Mutating a nanobody against a Pseudomonas winged helix-turn-helix domain-containing protein

Target sequence: MFGFSYADICLSALTRQVVCNARCVRLKPTGFNMLVFLMENAEQIVSRESLLFNVWGYSFDPGTKILEVQLNYLRKNLVTLQSSIVIQTIRGRGLRLYRSDVR

Starting nanobody (VHH) sequence: QVQLVESGGGLVQAGGSLRLACIASGRGFEDYPMAWFRQAPGKEREFVAAISRNGVATYYGESVKGRFTISRDNAKNTVYLQMNRLKPEDTAVYFCAAIETFLLLFRDPNGAKFWGQGTQVTVSS

Computed backbone of the complex, before any changes:
């Protein structure tokens, strides 16, 4: 068992818990995996195709809103955690997870 | 194809420090997250630390958190493990590994894509 850290959050793979300061949420498996992959690639743009492949195992775009549903889910949980982490949509290119310097 | 060679192991007294290095040859080192594992005699291989492709996100095993620091220098195709405040329990063969994604570590902790041959670290009491 180990903790995965970036910026103000730490993840536990065993429990799928995300901790930020004194706050904690437990994510559903797909959302947890998506957050891990975005944090693994923090500060870099991750394409829709890469997310579909690495999080869902799809080598094709199913044309559904599965990515957008998980993105909204993650954003809501990051708000609940009051984390400085932002997942930014880069139109035409993908998503970028990074630390906002707002205090 | 990535070939990994570890160095920096040896004998050290408890409380001491060592710095391991893992040098990669071949293409694509920067495309892989990197990890350190260790295996003590008679025990299963244990995850030690991992670092993302660009070095900004790190994972540590609970037994080494706060004592060990993983880092990488992509210009030199090298990943490092700085080990401080060493304990006899840290005695093991340390392996460098290239992983496809951190997600695979969560699904199969021994599922690295490429492994080094290991370097022995012995911590005397």
């Amino acid at each position: 068992m180990f903790g995965f850290s970036y910026a103000d959050i730490c993840l536990s793979a065993l429990t799928r818990q995300v901790v930020c300061n004194a706050r904690c949420v437990r994510l559903k498996p797909t959302g947890f995996n998506m957050l891990v992959f975005l944090m693994e690639n923090a500060e870099q743009i991750v394409s829709r195709e890469s997310l579909l492949f690495n999080v869902w195992g799809y080598s094709f775009d199913p044309g559904t809103k599965i990515l957008e549903v998980q993105l909204n889910y993650l954003r809501k949980n990051l708000v609940t955690l009051q984390s400085s982490i932002v997942i930014q949509t880069i139109r035409g290119r993908g998503l970028r997870l990074y630390r906002s310097d707002v205090r | 194809q990535v070939q990994l060679v570890e160095s920096g192991g040896g004998l050290v007294q408890a409380g001491g420090s060592l710095r391991l290095a893992c040098i990669a040859s071949g293409r694509g080192f920067e495309d892989y997250p990197m990890a350190w594992f260790r295996q003590a005699p008679g025990k299963e291989r244990e995850f030690v630390a991992a670092i993302s492709r660009n070095g900004v996100a790190t994972y540590y095993g609970e037994s080494v958190k706060g004592r060990f620091t993983i880092s990488r220098d992509n210009a030199k195709n090298t990943v490092y493990l700085q080990m401080n405040r060493l304990k006899p329990e840290d005695t093991a063969v340390y392996f460098c590994a290239a992983i496809e994604t951190f997600l695979l570590l969560f699904r199969d902790p021994n599922g690295a894509k490429f492994w080094g041959q290991g370097t022995q670290v012995t911590v005397s009491s």

The site combines a target strand, Gly3 to Tyr6, with a helical surface where hydrophobic Phe32, Val36 and Phe37 lie beside acidic Glu40. In the starting model, the binder's CDR2 and adjoining framework run along the strand, CDR3 covers the helical surface, and all three CDRs meet Glu40. Numbering is sequential along each chain and follows no antibody scheme.

All structures and outcomes here are computed from models of the interface, and none is measured. Each design is built from and compared with the working design, meaning the best so far, which at first is the starting nanobody.

Design 1. R53G, N54D and T101S together are predicted to be strongly deleterious. In the working design, CDR2 Arg53 forms a salt bridge with target Glu40 and a hydrogen bond to target Asn41, binder Asn54 bonds to the backbone of target Ala42, and CDR3 Thr101 bonds to Glu40. The variant has no reliable pose, but removing a positive charge and adding a negative one near a glutamate is a plausible cost.

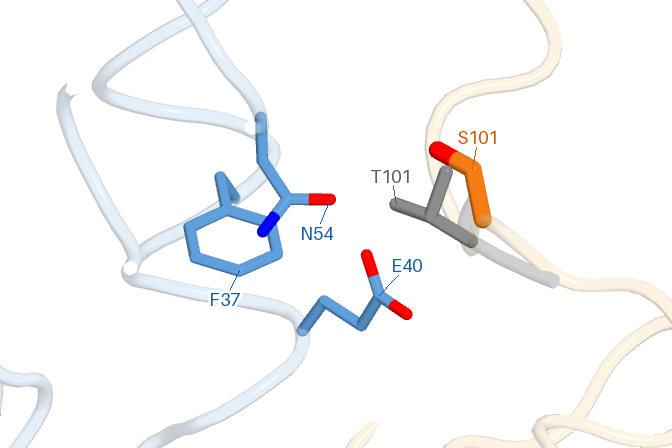
T101S laid onto the earlier pose near target Phe37, Glu40 and Asn54, with the old side chain gray, the new one orange and target residues blue. The close-ups each come from a single predicted structure, whose polar contacts are dashed; some don't hold up in repeat predictions, and the text doesn't count them.

Design 2. Pairing A57Q with F102L is also predicted to be strongly deleterious. CDR2 Ala57 rests against target Phe4, while CDR3 Phe102 lies against Phe4 and Glu40 and hydrogen-bonds to that glutamate through its backbone. Glutamine may crowd the alanine's space, or leucine may fill the ring's space poorly. The variant's placement is too uncertain to tell.

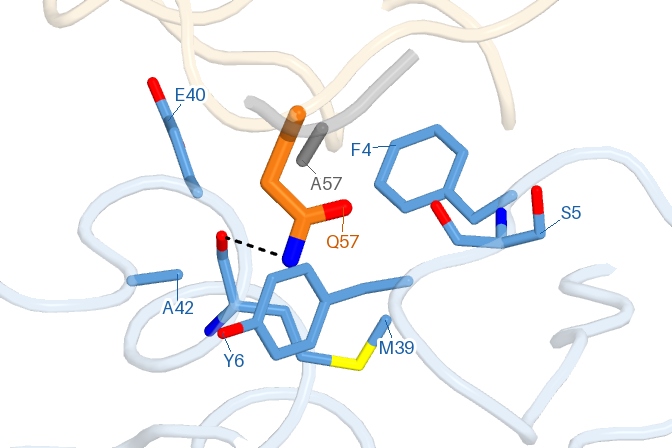
A57Q beside target Phe4, Tyr6, Met39 and Glu40.

Design 3. The combination of N54T, Y59W and L103T is predicted to be highly deleterious. Besides binder Asn54, it alters CDR2 Tyr59, which covers target Phe2, Gly3 and Phe4, and CDR3 Leu103, which contacts target Asn33, Val36, Phe37 and Asn54. No dependable complex emerges. Tryptophan needs more room, and threonine offers less hydrophobic surface to the helix, so either could contribute.

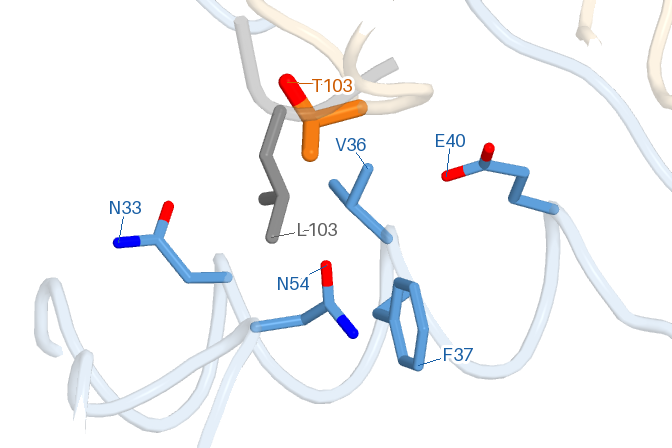
L103T laid onto the earlier pose among target Asn33, Val36, Phe37 and Asn54.

Design 4. T101S with F102L is predicted to have a large deleterious effect. Both original CDR3 residues hydrogen-bond to target Glu40. In principle serine keeps the hydroxyl and leucine keeps the backbone amide, yet the binder can no longer be placed with confidence. That suggests side-chain shape matters here as well as hydrogen bonding.

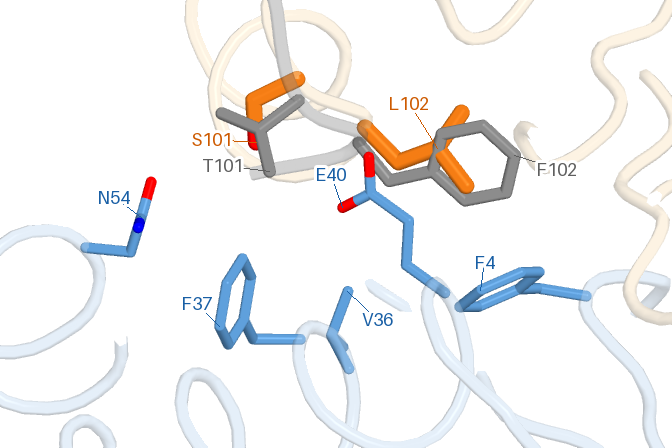
F102L and T101S with target Phe4, Val36, Phe37 and Glu40.

Design 5. T58N plus F102L is predicted to be deleterious. CDR2 Thr58 pairs with target Ser5 backbone to backbone, a bond that asparagine could also make. The new contacts are uncertain, but losing the binder's Phe102 ring beside target Phe4 is a recurring suspect.

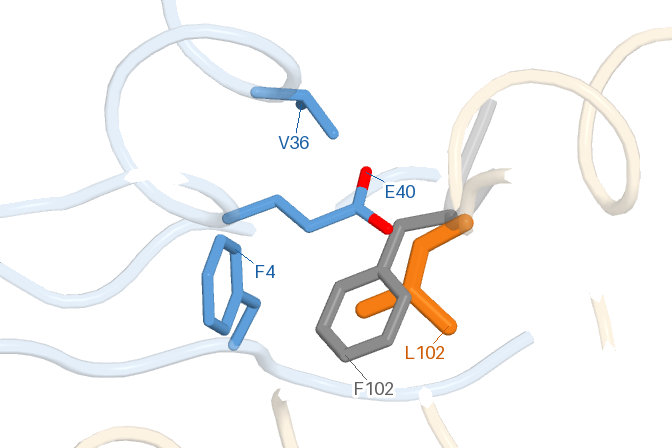
F102L next to target Phe4, Val36 and Glu40.

Design 6. For V56Q and L103F, the prediction is strongly deleterious. CDR2 Val56 sits against target Tyr6 and Glu43, and binder Leu103 fits against the helical surface. Glutamine makes the first contact more polar, and a rigid phenyl ring may be too bulky for the second. Without a trustworthy pose, both explanations remain guesses.

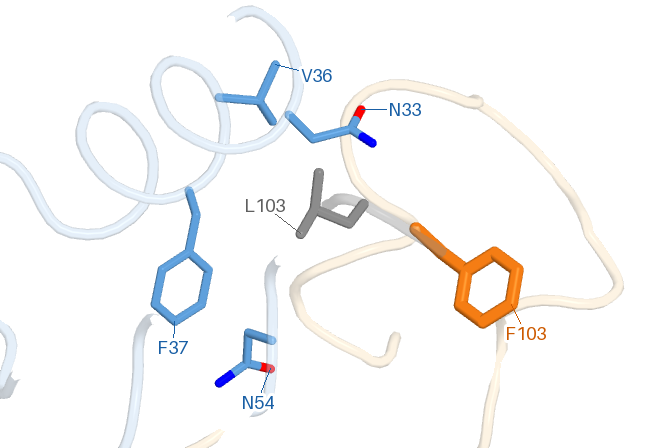
L103F laid onto the earlier pose by target Asn33, Val36, Phe37 and Asn54.

Design 7. S52R and N54D are predicted to be severely deleterious. CDR2 Ser52 is a small residue tucked against target Glu40. Arginine would complement that charge but may not fit, and aspartate at binder position 54 lacks the amide that can donate a hydrogen bond to the target backbone. The model settles on no convincing arrangement.

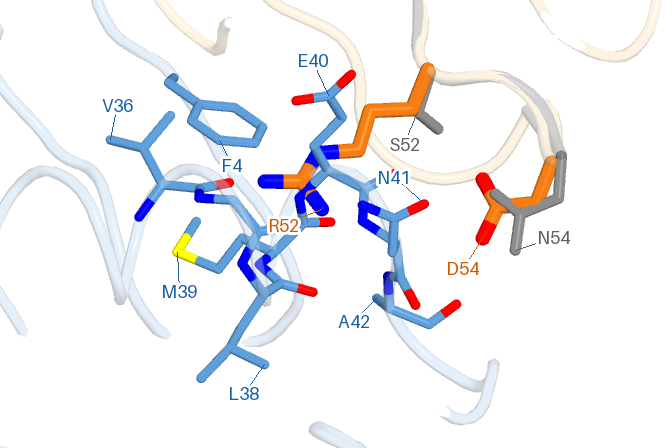
S52R and N54D laid onto the earlier pose near target Glu40, Asn41 and Ala42.

Design 8. Combining T58K with F102L is predicted to be strongly deleterious. The binder again gives up its aromatic contact with target Phe4, and its position becomes uncertain. Lysine also favors strand geometry less than threonine does, which might disturb the pairing with target Ser5, although the effects cannot be separated.

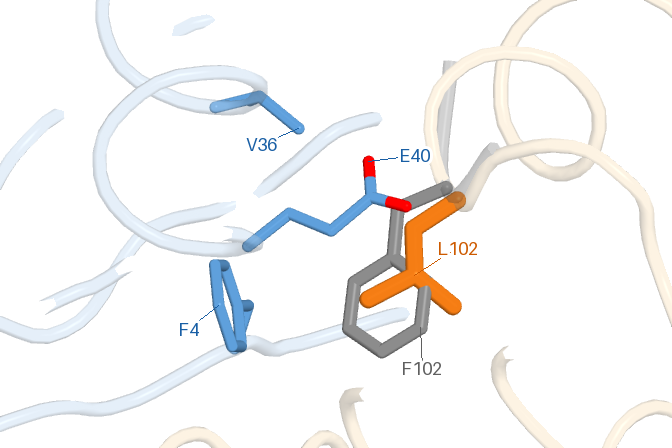
F102L with target Phe4, Val36 and Glu40 around it.

Design 9. V56I, F102I and L103V are predicted to be highly deleterious as a set. All keep their hydrophobic character, but there is no credible pose. The adjacent CDR3 residues that span target Phe4, Val36 and Phe37 both become smaller and beta-branched, so hydrophobicity without the matching shape appears insufficient.

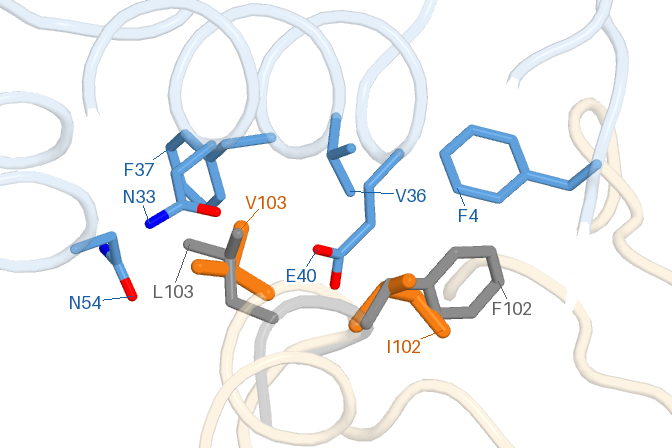
L103V and F102I facing target Phe4, Asn33, Val36, Phe37 and Glu40.

Design 10. R53H, N54I and F102L give a strongly deleterious prediction. Histidine is shorter than arginine and mostly uncharged, making it a poor salt-bridge partner for target Glu40. Isoleucine has no side-chain donor for the backbone of target Ala42. With the Phe102 ring also gone and the binder's placement unresolved, no single cause stands out.

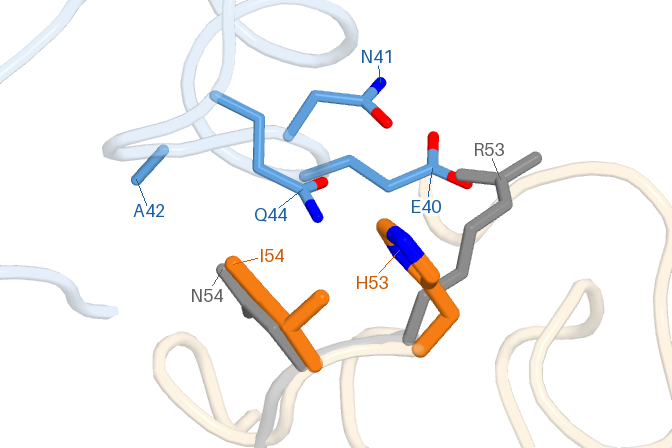
R53H and N54I laid onto the earlier pose beside target Glu40, Asn41, Ala42 and Gln44.

Design 11. R53K with V56I is predicted to be neutral. Binder Lys53 keeps the hydrogen bond to target Asn41 but loses the salt bridge to Glu40. Binder Ile56 meets target Tyr6 and Glu43 as valine does, and binder Thr101 gains a contact with target Phe37. The salt bridge therefore seems dispensable, at least in this pairing. Neither mutation is kept, and the starting nanobody remains the working design.

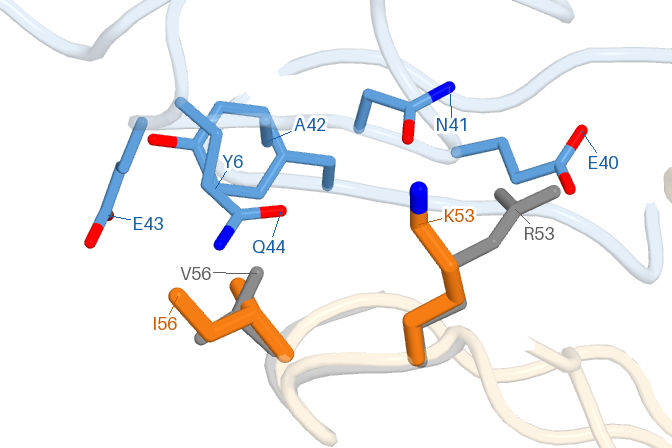
V56I and R53K near target Tyr6, Glu40, Asn41 and Glu43.

Design 12. S52P, N54S and Y59S are predicted to be severely deleterious. All fall in CDR2. Proline restricts the backbone next to target Glu40, serine at 54 may not reach target Ala42, and serine at 59 removes the ring that covers target Phe2 to Phe4. These are chemical inferences, since the new interface is poorly defined.

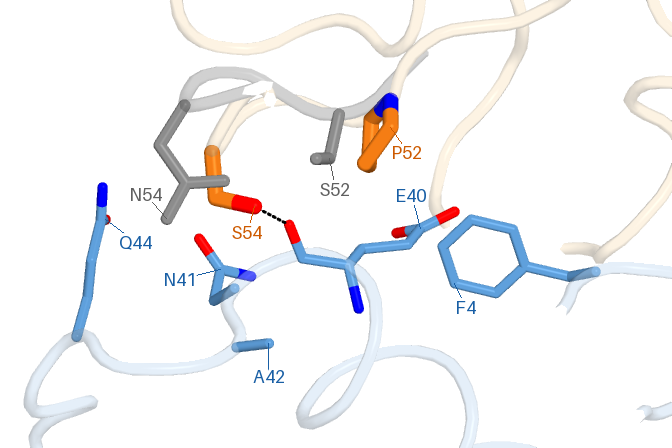
N54S and S52P with target Phe4, Glu40, Asn41 and Ala42.

Design 13. A large deleterious effect is predicted for S52Y with F106V. CDR3 Phe106 occupies a hydrophobic patch formed by target Ala13, Phe32 and Val36. Valine may be too short for it, but putting tyrosine in the small serine's place beside target Glu40 could equally explain the result. The variant yields no reliable contacts to decide between them.

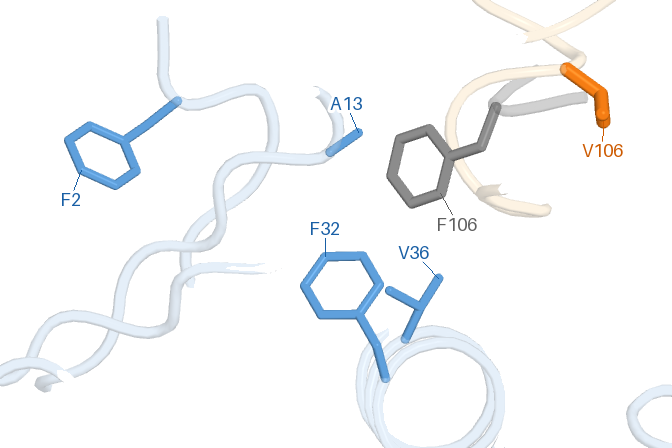
F106V by target Phe2, Ala13, Phe32 and Val36.

Design 14. P33Y, N54T and F102K together are predicted to be strongly deleterious. CDR1 Pro33 lies against target Glu40, where tyrosine adds considerable bulk, and threonine may lose the bond to target Ala42. Lysine replaces an aromatic ring with a charge beside target Phe4. Any attraction to Glu40 is apparently too little to give a well-defined complex.

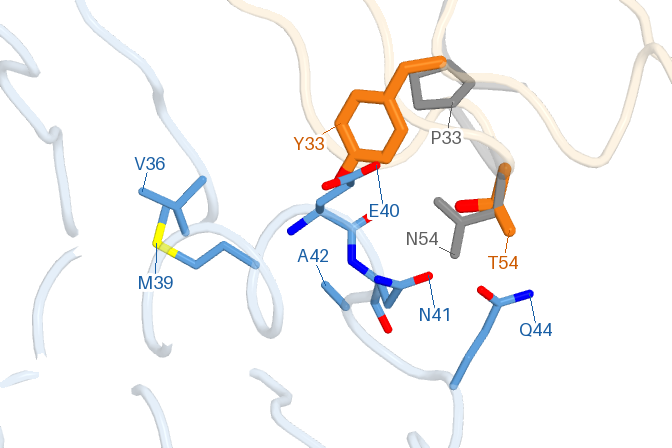
N54T and P33Y laid onto the earlier pose near target Met39, Glu40, Asn41 and Ala42.

Design 15. S52A, Y59H and R107K are predicted to be highly deleterious. CDR3 Arg107 only grazes target Asn54 and Val55, and lysine preserves its charge. Suspicion falls more on the lost hydroxyl near target Glu40, or on the smaller, more polar ring over target Phe2 and Phe4. The pose is too doubtful to confirm either.

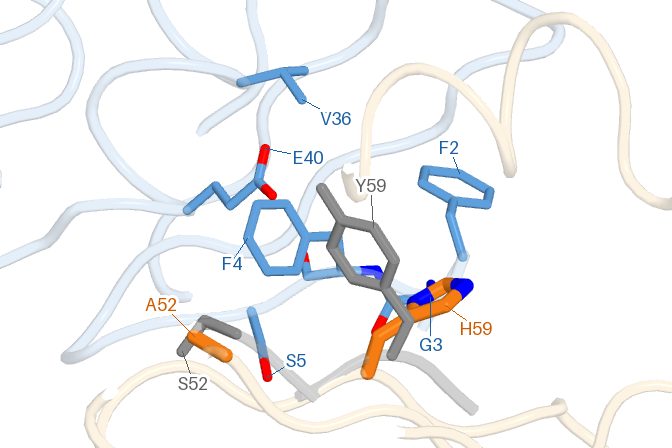
Y59H and S52A alongside target Phe2, Gly3, Phe4 and Glu40.

Design 16. With S52H, L103V and F106Y, the predicted effect is strongly deleterious. Histidine enlarges the residue against target Glu40, valine shortens the one against target Phe37, and tyrosine brings a hydroxyl to the hydrophobic patch around target Phe32. Each is a possible liability, and the binder finds no clear placement.

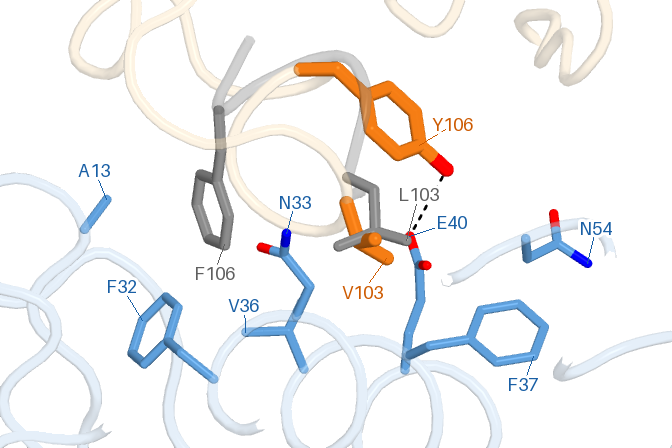
L103V and F106Y among target Ala13, Phe32, Val36 and Phe37.

Design 17. F29A with F106M is predicted to be strongly beneficial. Binder Met106 keeps the contacts with target Ala13 and Val36 and trades Phe32 for Phe4, so a flexible hydrophobic chain may fit this patch better than a ring. CDR1 position 29 has no consistent target contact before or after, but it could affect loop shape, so the credit belongs to the pair. The gain comes even though binder Thr101 loses its bond to target Glu40 and binder Leu103 loses touch with target Asn54. Both mutations enter the working design.

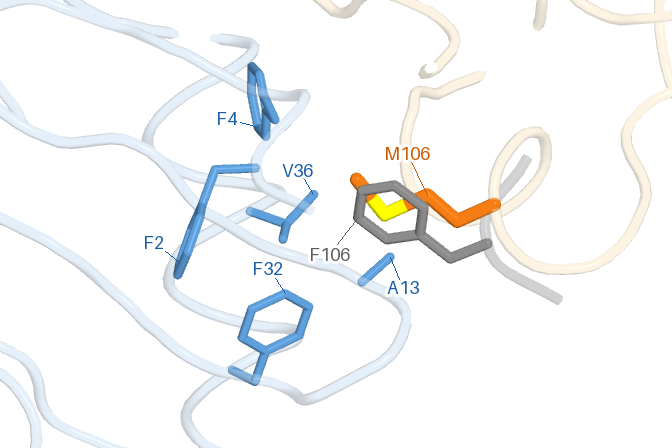
F106M with target Phe2, Phe4, Ala13, Phe32 and Val36.

Design 18. Adding R107N and P109K is predicted to be beneficial. Neither CDR3 position holds a steady target contact in the working design. Afterwards, Asn107 just brushes target Asn33, Lys109 still has no regular partner, and framework Lys65 picks up a contact with target Met1. These small changes do not really explain the gain, although replacing proline may let the loop relax. Both mutations are carried forward.

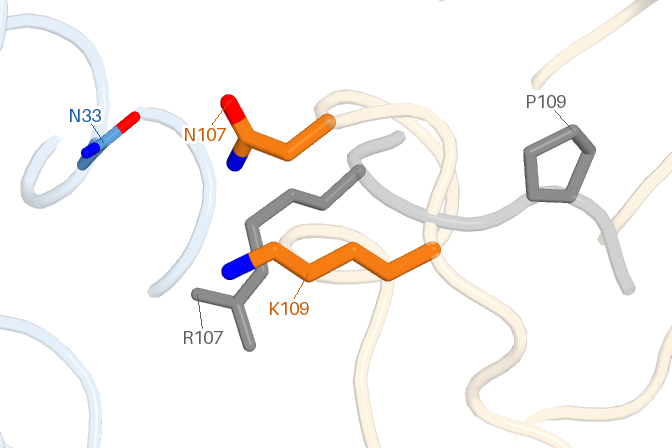
R107N and P109K with target Asn33.

Design 19. P33I, T58S and M106I are predicted to be beneficial together. Binder Ile33 packs against target Glu40, which proline only skims in the working design, and Ile106 contacts target Ala13, Phe32 and Val36, giving up Phe4. Binder Ser58 loses the backbone bond to target Ser5 and only lightly touches Ser5 and Tyr6. The pose also shifts: framework Phe47 meets target Phe2 and Phe4, and binder Tyr59 reaches target Tyr6, while binder Asn54, Val56 and Ala57 lose their respective contacts with target Ala42, Tyr6 and Phe4. The new aromatic packing may outweigh those losses, though no one mutation can be credited. All three are kept.

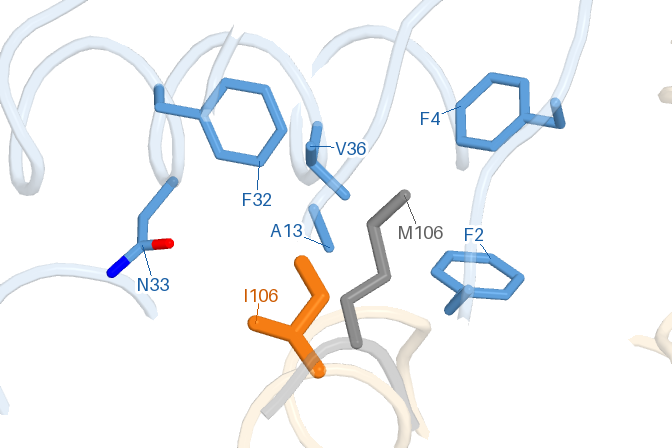
M106I among target Phe4, Ala13, Phe32 and Val36.

Design 19 is the best overall and is predicted to be a large improvement on the start. It carries F29A, P33I, T58S, F106I, R107N and P109K, and its interface is modelled with confidence.

Final sequence: QVQLVESGGGLVQAGGSLRLACIASGRGAEDYIMAWFRQAPGKEREFVAAISRNGVASYYGESVKGRFTISRDNAKNTVYLQMNRLKPEDTAVYFCAAIETFLLLINDKNGAKFWGQGTQVTVSS

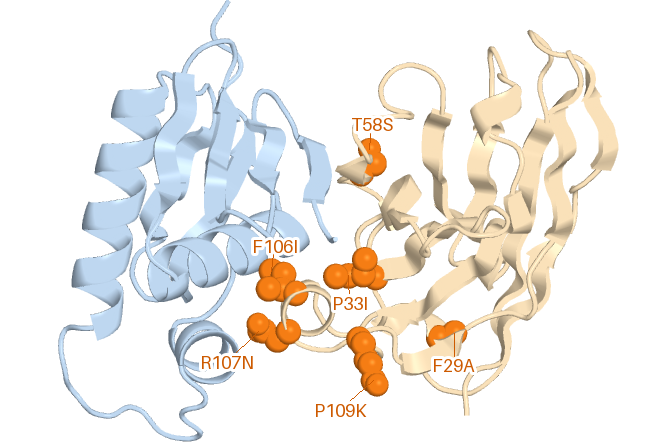
The whole final complex, with the target pale blue, the binder pale orange and side chains that differ from the start as orange spheres.

The predictions favor a binder that covers the target's exposed hydrophobic residues with a closely fitting CDR3. In the final model, Phe102 spans target Phe2, Phe4, Val36 and Glu40, Leu103 covers target Asn33, Val36, Phe37 and Asn54, and Leu105 touches target Phe2. Position 106 does well with methionine or isoleucine against target Ala13 and Val36. Target Glu40 takes hydrogen bonds from binder Thr101, whose bond is present again, and from the Phe102 backbone, with Ile33 packed alongside.

Along the target strand, the models favor aromatic side chains and backbone pairing. Binder Phe47 and Tyr59 supply the rings, and Tyr59 also hydrogen-bonds to the backbone of target Met39 and Glu40. Framework Tyr60, initially paired with target Gly3, now pairs with Ser5, which binder Glu62 and Lys65 also contact.

The predictions argue against combinations that replace the binder's small Ser52, aromatic Tyr59 or Phe102, or Leu103, even with similar residues. Designs that alter binder Asn54 or Thr101 also fare poorly. Those mutations all come with others and are made from the starting nanobody, so the individual warnings are tentative. Overall, the models favor well-shaped hydrophobic packing and hydrogen bonds to target Glu40, with no evident need for a salt bridge.